# Mutating a nanobody against RecX

Our target was the regulatory protein RecX from Agrobacterium fabrum: MEFDGEAQAVEPTSRMLSWARNSALYRLQQRMMTEKQLRDAIMRKAREKFEDIGPAQVKALGEFAVTFAYGIKALDDTAYAEITVRSGQRSGKSKRGLAQKLQIKGVARETATAALQETNDLVAAVIFARKRAFGPYRRVEPDEKRKAKEFSAFARNGFSFEIGAKVMAMTTEEAEDILSDAPL

Here is the starting nanobody, numbered sequentially along its chain: EVQLVESGGGVVQPGGSLRLSCAASGFPLGFFDLYWYRQAAGIERELIASITRRGSTFYVDSVKGRFTISRDNSENTMYLQMNSLRAEDTGLYYCAALFRFRNAPSPSMTPTYWGQGTLVTVSS

The predicted pose of the binder on its target:
Amino acid sequence: MEFDGEAQAVEPTSRMLSWARNSALYRLQQRMMTEKQLRDAIMRKAREKFEDIGPAQVKALGEFAVTFAYGIKALDDTAYAEITVRSGQRSGKSKRGLAQKLQIKGVARETATAALQETNDLVAAVIFARKRAFGPYRRVEPDEKRKAKEFSAFARNGFSFEIGAKVMAMTTEEAEDILSDAPL
Amino acid sequence: EVQLVESGGGVVQPGGSLRLSCAASGFPLGFFDLYWYRQAAGIERELIASITRRGSTFYVDSVKGRFTISRDNSENTMYLQMNSLRAEDTGLYYCAALFRFRNAPSPSMTPTYWGQGTLVTVSS
């Protein structure tokens, strides 16, 4: 723990450190987390848990938990990003939507960019259309109001106009060919 | 500061017994699946026994019935009781630990923490 320019920086107590370790293990056991998610959760809970804890101690507990979690190989923002992107592609999420999600979760820009490098928005948009019964998956003839609604939904979900228009113009056979050729 | 330290190795005659210990410092073992590996000369390190966080055990056939893995989370220690030892049990014995996510994908089945090993020699 580094001093922040005060004459006395108060280090976490043994009780605080033991608590932070166990809290980190409990949280990480439940789900994969980013470094930011773990740090923020520990810092917030430390303020609630310890009545007289100082800001330097809170910061130190957050960093201690993150360092400990790396040591047990329970944090890996690259792996988090790759899993998030893979799951999102299979559920029809756009590259832009996934980038925003990773940013909110605290994944570094370079790590998120690398994980998004092999995404295919055409494939994702076909999956999105299938789930919403849009474009080639419509069950009814579209009027102009329906087509505008579909374009708006593609845009709102982070797809370019070009991708949305392409998917809306596809036949069902073309859409299924795209899905069957996707590496998954 | 995070460590696994094996102890209890030594020289023993065939048919004898040894009890290996693996003590953890810097982290509570209760969150981890635990493993014993063995490395004989000229052979890759091999898994011989494991015990999950919940106490379920696994043994390879060559040690089943002779070796018993156990854990004592209150002592932060894992054990391997080795009975009816044979010359082919000679080797360097490693303890290892793997943190498991409950409901998340498991990116690796290879343990992340390893001890330095304790030598077991079975000879007349």

Everything you will hear about structures and binding outcomes came from computational predictions, not from measurements.

## Trial 1: F27M

We began in the binder's CDR1, trading an aromatic ring for flexible methionine. The starting design had no reliable pose, so F27 had no contacts we could name. The variant was predicted to be a worse binder of RecX than the start. Its pose was uncertain too, leaving the loss unexplained.

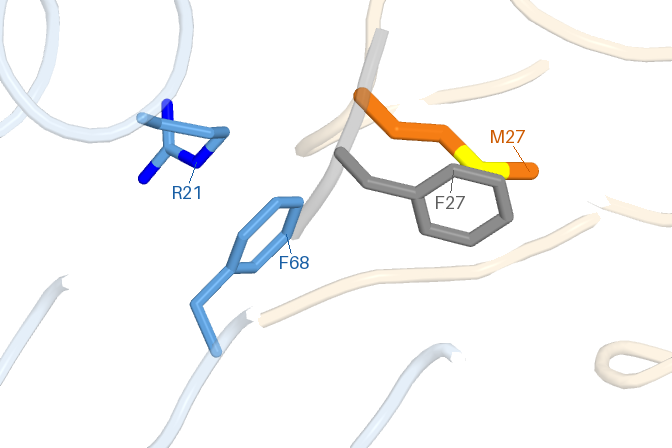
Here is F27M near target R21 and F68, with the old side chain gray, the new one orange and target residues blue. Throughout, dashed lines are the polar contacts of just the one model drawn; the text counts only contacts that most of the models share.

## Trial 2: F31H

Further along CDR1, F31, whose partners were also unknown, became the more polar histidine. As a variant of the starting design, F31H was modelled as a weaker binder. It found no convincing placement, so we can only suspect that the hydrophobic ring mattered.

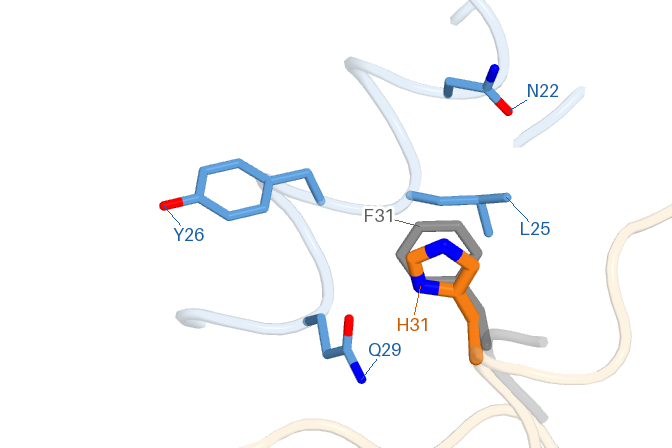
F31H appears with target N22, L25, Y26 and Q29.

## Trial 3: A104V

In CDR3, A104, with no assignable contacts, grew into valine. The thing to know about A104V is that it left the predicted interaction about where it was, and it was not kept. The valine did rest against target M32, but apparently that added too little.

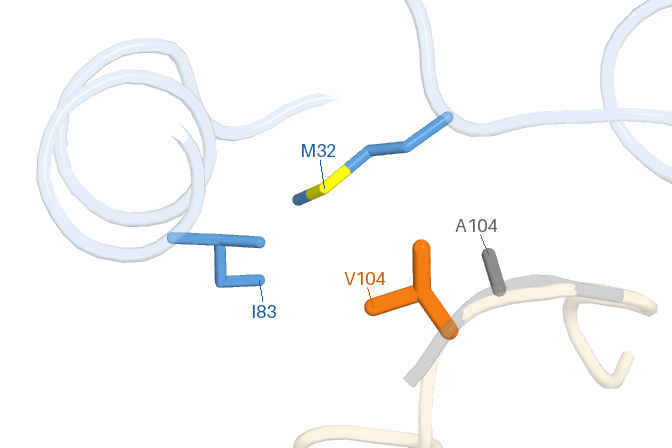
A104V is shown with target M32 and I83.

## Trial 4: F31L

Back in CDR1, the still unplaced F31 became leucine, hydrophobic but not aromatic. What we got was a decline in predicted binding. No trustworthy pose emerged, although the result hinted that hydrophobicity alone could not replace phenylalanine.

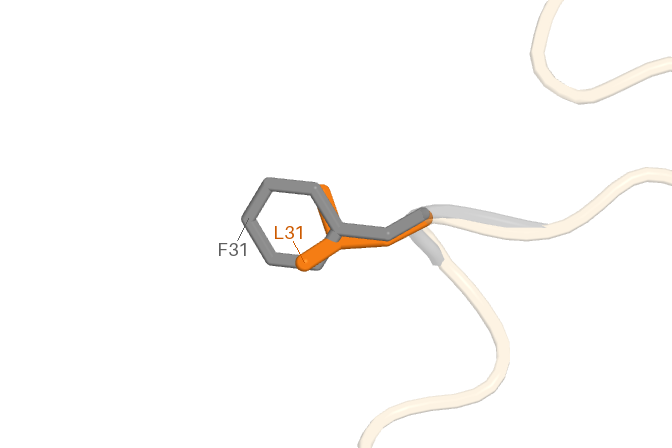
This view shows F31L, with the old binder laid onto the new pose.

## Trial 5: G26I

G26 in CDR1, its contacts undetermined, gave way to branched isoleucine. The computed change in binding was essentially none, and the glycine stayed. With the pose still unresolved, there were no contacts to interpret.

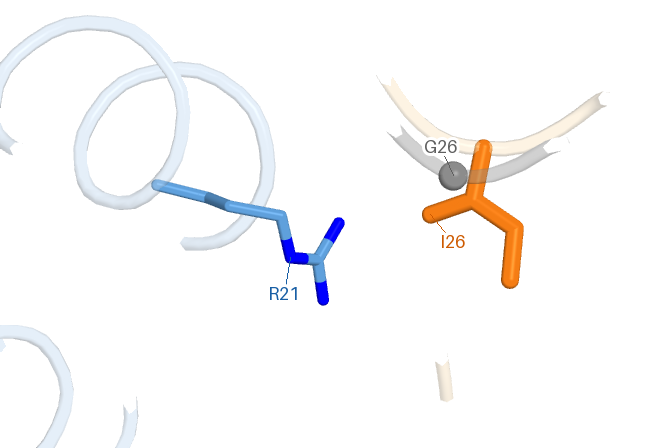
G26I is drawn near target R21, with the old binder superimposed on the new pose.

## Trial 6: P28L

Leucine replaced CDR1's P28, another residue without established partners. Against the target, this variant showed a loss in predicted affinity relative to the start. It could not be placed reliably either; perhaps proline's constrained backbone helped shape the loop.

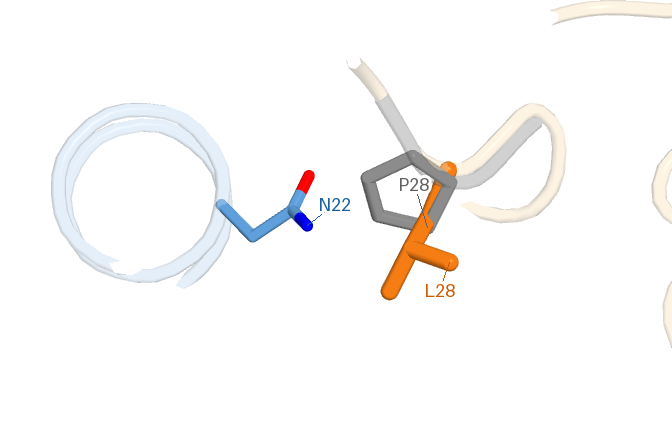
P28L appears near target N22, with the old binder overlaid on the new pose.

## Trial 7: R53L

In CDR2, positively charged R53, whose contacts were unclear, became neutral leucine. The variant was predicted to be about as good a binder as the start, which remained the best design so far. The leucine only grazed target Q29, probably too lightly to matter.

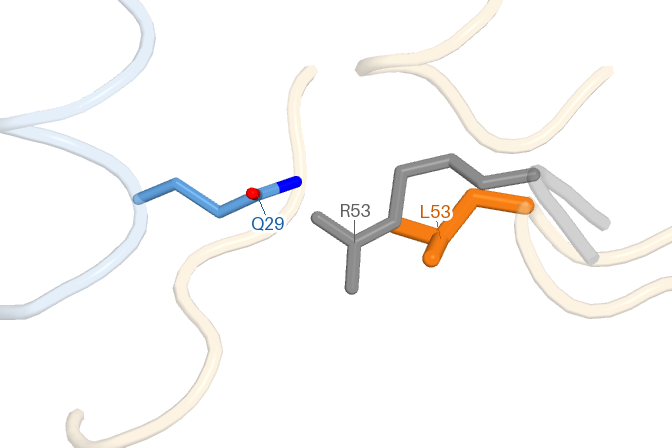
Here we see R53L with target Q29.

## Trial 8: F58S

Also in CDR2, bulky F58, with no dependable contacts to report, became small, polar serine. As a variant of the starting design, F58S was a stronger predicted binder, and it became the best design so far.

We now had a pose to read, yet the serine made no consistent contact with RecX. The contacts therefore did not explain the gain, and the effect may have been indirect.

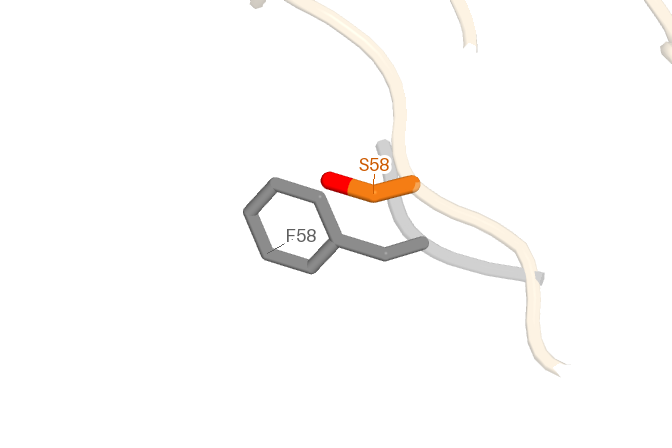
This close-up shows F58S in the binder.

## Trial 9: F31M

With F58S in place, the binder's F31 lay against L25, Y26 and Q29 on a target helix, and this trial made it methionine. That mutation weakened the modelled interaction and was dropped. The pose became uncertain again, suggesting that a flexible chain could not stand in for a broad, rigid ring on that surface.

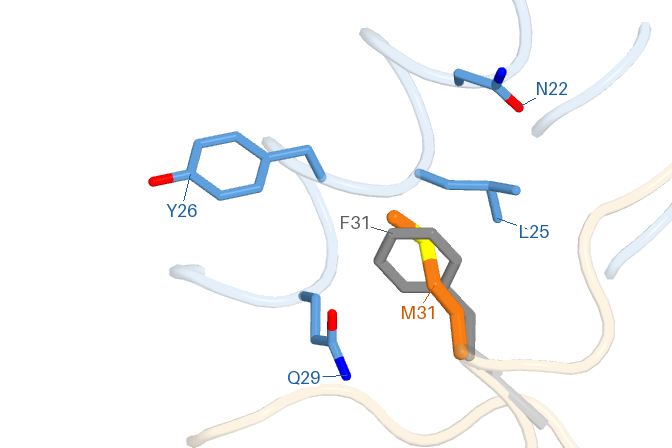
F31M is shown with target N22, L25, Y26 and Q29.

## Trial 10: P28F

The binder's P28 touched target N22 and L25 on the same helix. Phenylalanine went in, and what we got was a large decline in predicted binding, so the proline stayed. No reliable pose survived. Since leucine had also lost ground here, the position probably needed proline's compactness, its backbone constraint, or both.

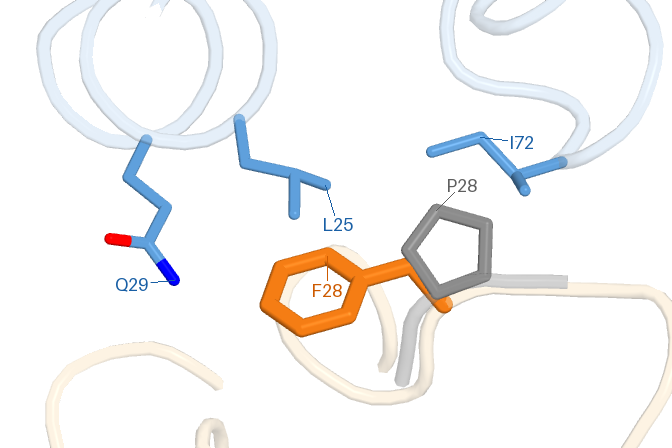
P28F is drawn with target L25, Q29 and I72, the old binder laid onto the new pose.

## Trial 11: F101Q

In CDR3, F101 leaned on target A74, a loop residue, and was changed to glutamine. The variant showed a gain in predicted affinity and was carried forward.

Glutamine kept the contact with target A74 and added hydrogen bonds to the backbone of target L28 and A74. Remember that even hydrophobic residues have polar backbones. An amide can pair with those groups as a phenyl ring cannot, which likely explained the gain.

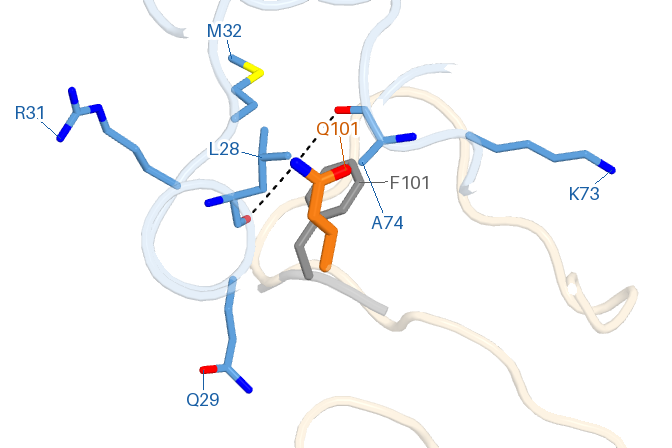
F101Q appears among target L28, Q29, R31, M32, K73 and A74.

## Trial 12: A104W

In F58S+F101Q, the binder's A104 just brushed target I83. It became tryptophan, the largest side chain. The computed change in binding was an increase, giving us a new best design so far.

The indole spread across target M32 in a loop and A79 and I83 in a helix. Valine, in the earlier background, had reached only M32 without benefit, so spanning this hydrophobic patch was plausibly what counted.

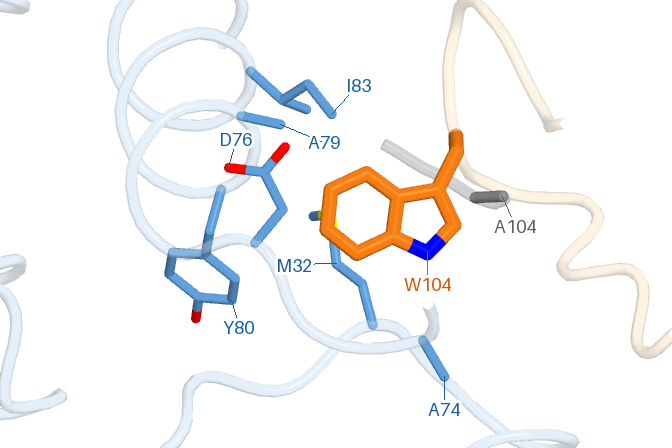
A104W is shown with target M32, A74, D76, A79, Y80 and I83.

## Trial 13: P105V

Next door in CDR3, P105 sat against target I83 and was replaced by valine. The variant was predicted to bind about as well as the best design so far, and was not adopted. Valine preserved that contact, so either small hydrophobic residue seemed adequate. Elsewhere, the hydrogen bond from the binder's G26 backbone to target R21 disappeared without evident cost.

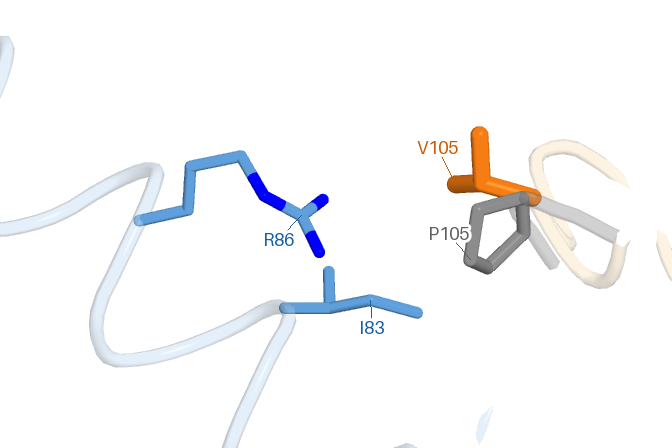
Here is P105V with target I83 and R86.

## Trial 14: G26R

The binder's G26, with its backbone hydrogen bond to target R21, became arginine. In the model, this variant was about equally effective as a binder, so the glycine remained.

The backbone bond persisted, while the new positive charge sat near that of target R21, and the binder's Q101 lost its bond to target L28. Those look like drawbacks, yet no net penalty showed. Together with G26I, this suggested that the side chain here mattered little.

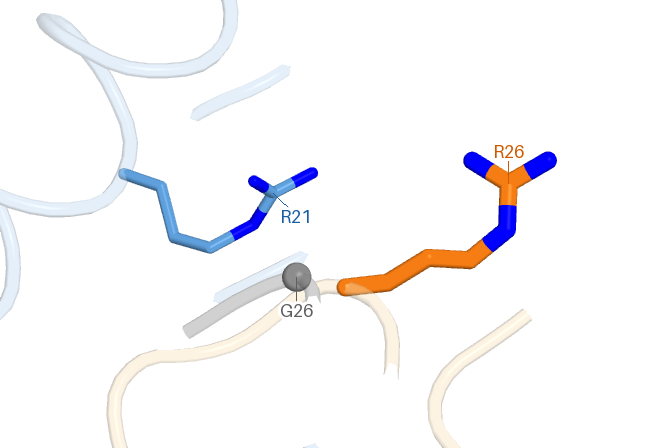
G26R is drawn beside target R21.

## Trial 15: F27Q

The binder's F27 made only glancing contact with target R21, and this trial turned it into glutamine. The thing to know about F27Q is that it greatly weakened the predicted interaction, and it was discarded.

The pose was no longer dependable, which so light a contact hardly explained. Since methionine had also fared worse, the ring may have been supporting the shape of CDR1.

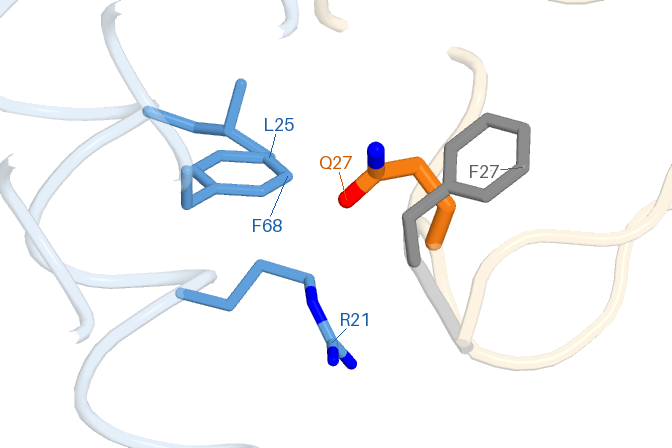
F27Q appears with target R21, L25 and F68.

## Trial 16: F31L

Leucine was tried again at the binder's F31, which covered target L25, Y26 and Q29, now in F58S+F101Q+A104W. What we got was a decline in predicted binding, and the phenylalanine stayed.

Leucine held on to target L25 and Q29 but missed Y26. The binder's R53 and Y113 also lost their contacts with target Q29 and I72, respectively, and its Q101 lost the bond to target L28, although its V2 gained a contact with target R21. With histidine and methionine also falling short, this site seemed to prefer a flat, nonpolar ring.

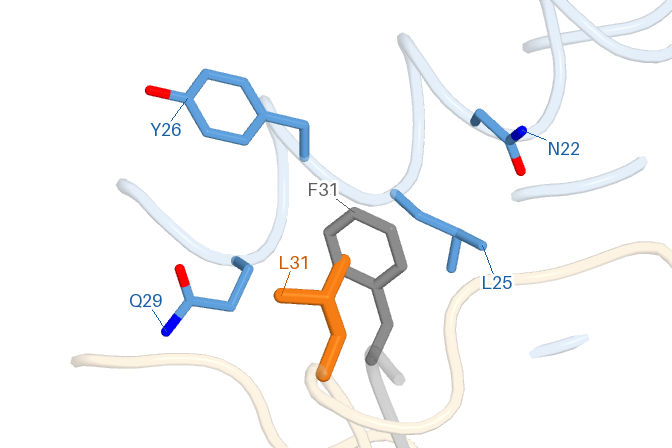
F31L is shown with target N22, L25, Y26 and Q29.

## Trial 17: R100L

In CDR3, R100 had no lasting contact with RecX and was changed to leucine. Computed binding increased, and the mutation joined the best design so far. Leucine had no lasting contact either, so the interface offered no direct explanation. Removing a positive charge or altering the loop's preferred shape might have helped.

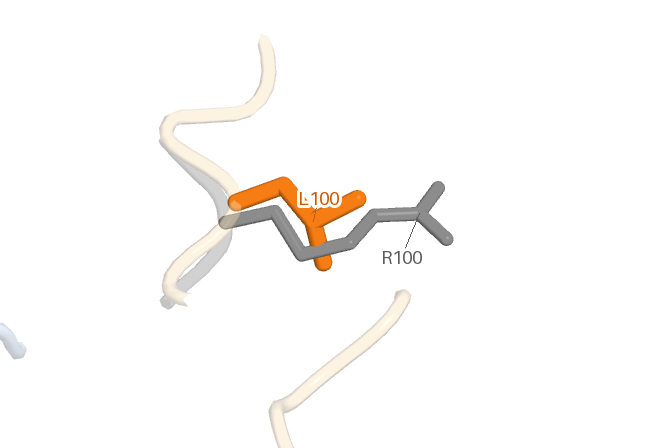
This close-up shows R100L in the binder.

## Trial 18: Y113T

The binder's Y113, in CDR3, rested on target I72 and became the smaller threonine. Against the target, the variant showed a gain in predicted affinity and was kept.

Threonine itself made no regular contact, but the binder's framework residue V2 now met target F68, and its T112 met target K73. Removing the bulky ring may have let these surfaces settle together.

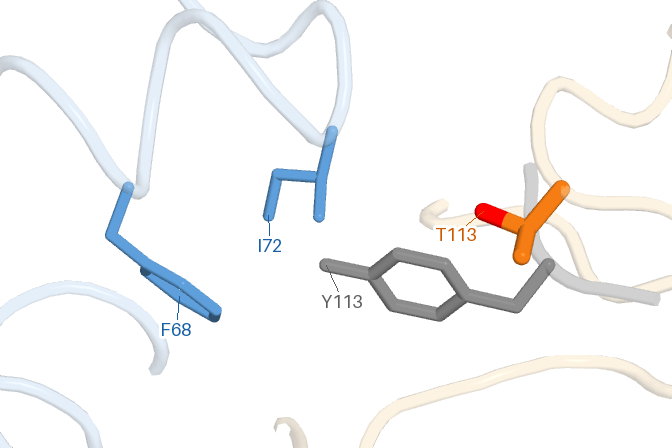
Y113T appears with target F68 and I72.

## F58S+R100L+F101Q+A104W+Y113T

The best design overall carried these five mutations: EVQLVESGGGVVQPGGSLRLSCAASGFPLGFFDLYWYRQAAGIERELIASITRRGSTSYVDSVKGRFTISRDNSENTMYLQMNSLRAEDTGLYYCAALFLQRNWPSPSMTPTTWGQGTLVTVSS

It was predicted to bind far better than the start, with a confidently modelled interface.

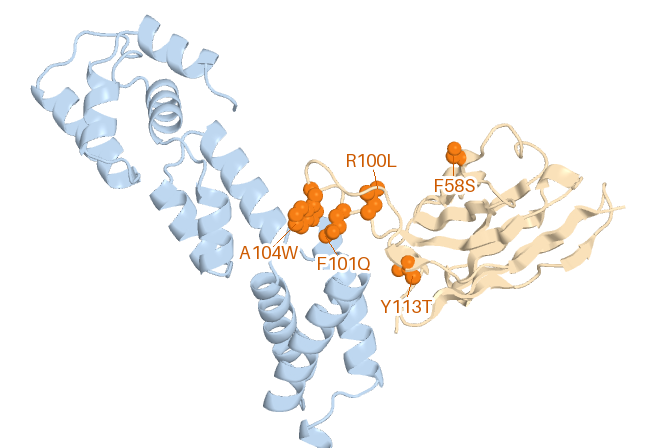
The whole final complex is shown with RecX pale blue, the binder pale orange and the side chains that differ from the start as orange spheres.

## What RecX asked of a binder

So what should you take home? The predictions favored hydrophobic cover for the helical surface around target L25. In the binder, that meant proline at 28 against target R21 and L25, phenylalanine at 31 across L25, Y26 and Q29, and phenylalanine at 27, which ended up against target F68. The binder's F32 and F99 also bridged target L25 and I72, though neither was varied.

In CDR3, the predictions favored a polar amide at 101, whose hydrogen bond to the backbone of target A74 lasted into the final design, while the one to L28 did not. The binder's untested N103 similarly bonded to the backbone of target Q29 and Q30. Position 104 did best with a large aromatic, finally covering target M32, A79, Y80 and I83, while 105 accepted proline or valine against I83. Serine at 58, leucine at 100 and threonine at 113 were preferred despite making no steady contact themselves.

The predictions argued against replacing the binder's F27, P28 or F31, even with other hydrophobic residues, and gave no reason to enlarge its G26. They favored keeping that CDR1 core intact, with CDR3 offering amides to the target's backbone and a broad ring to its hydrophobic patch.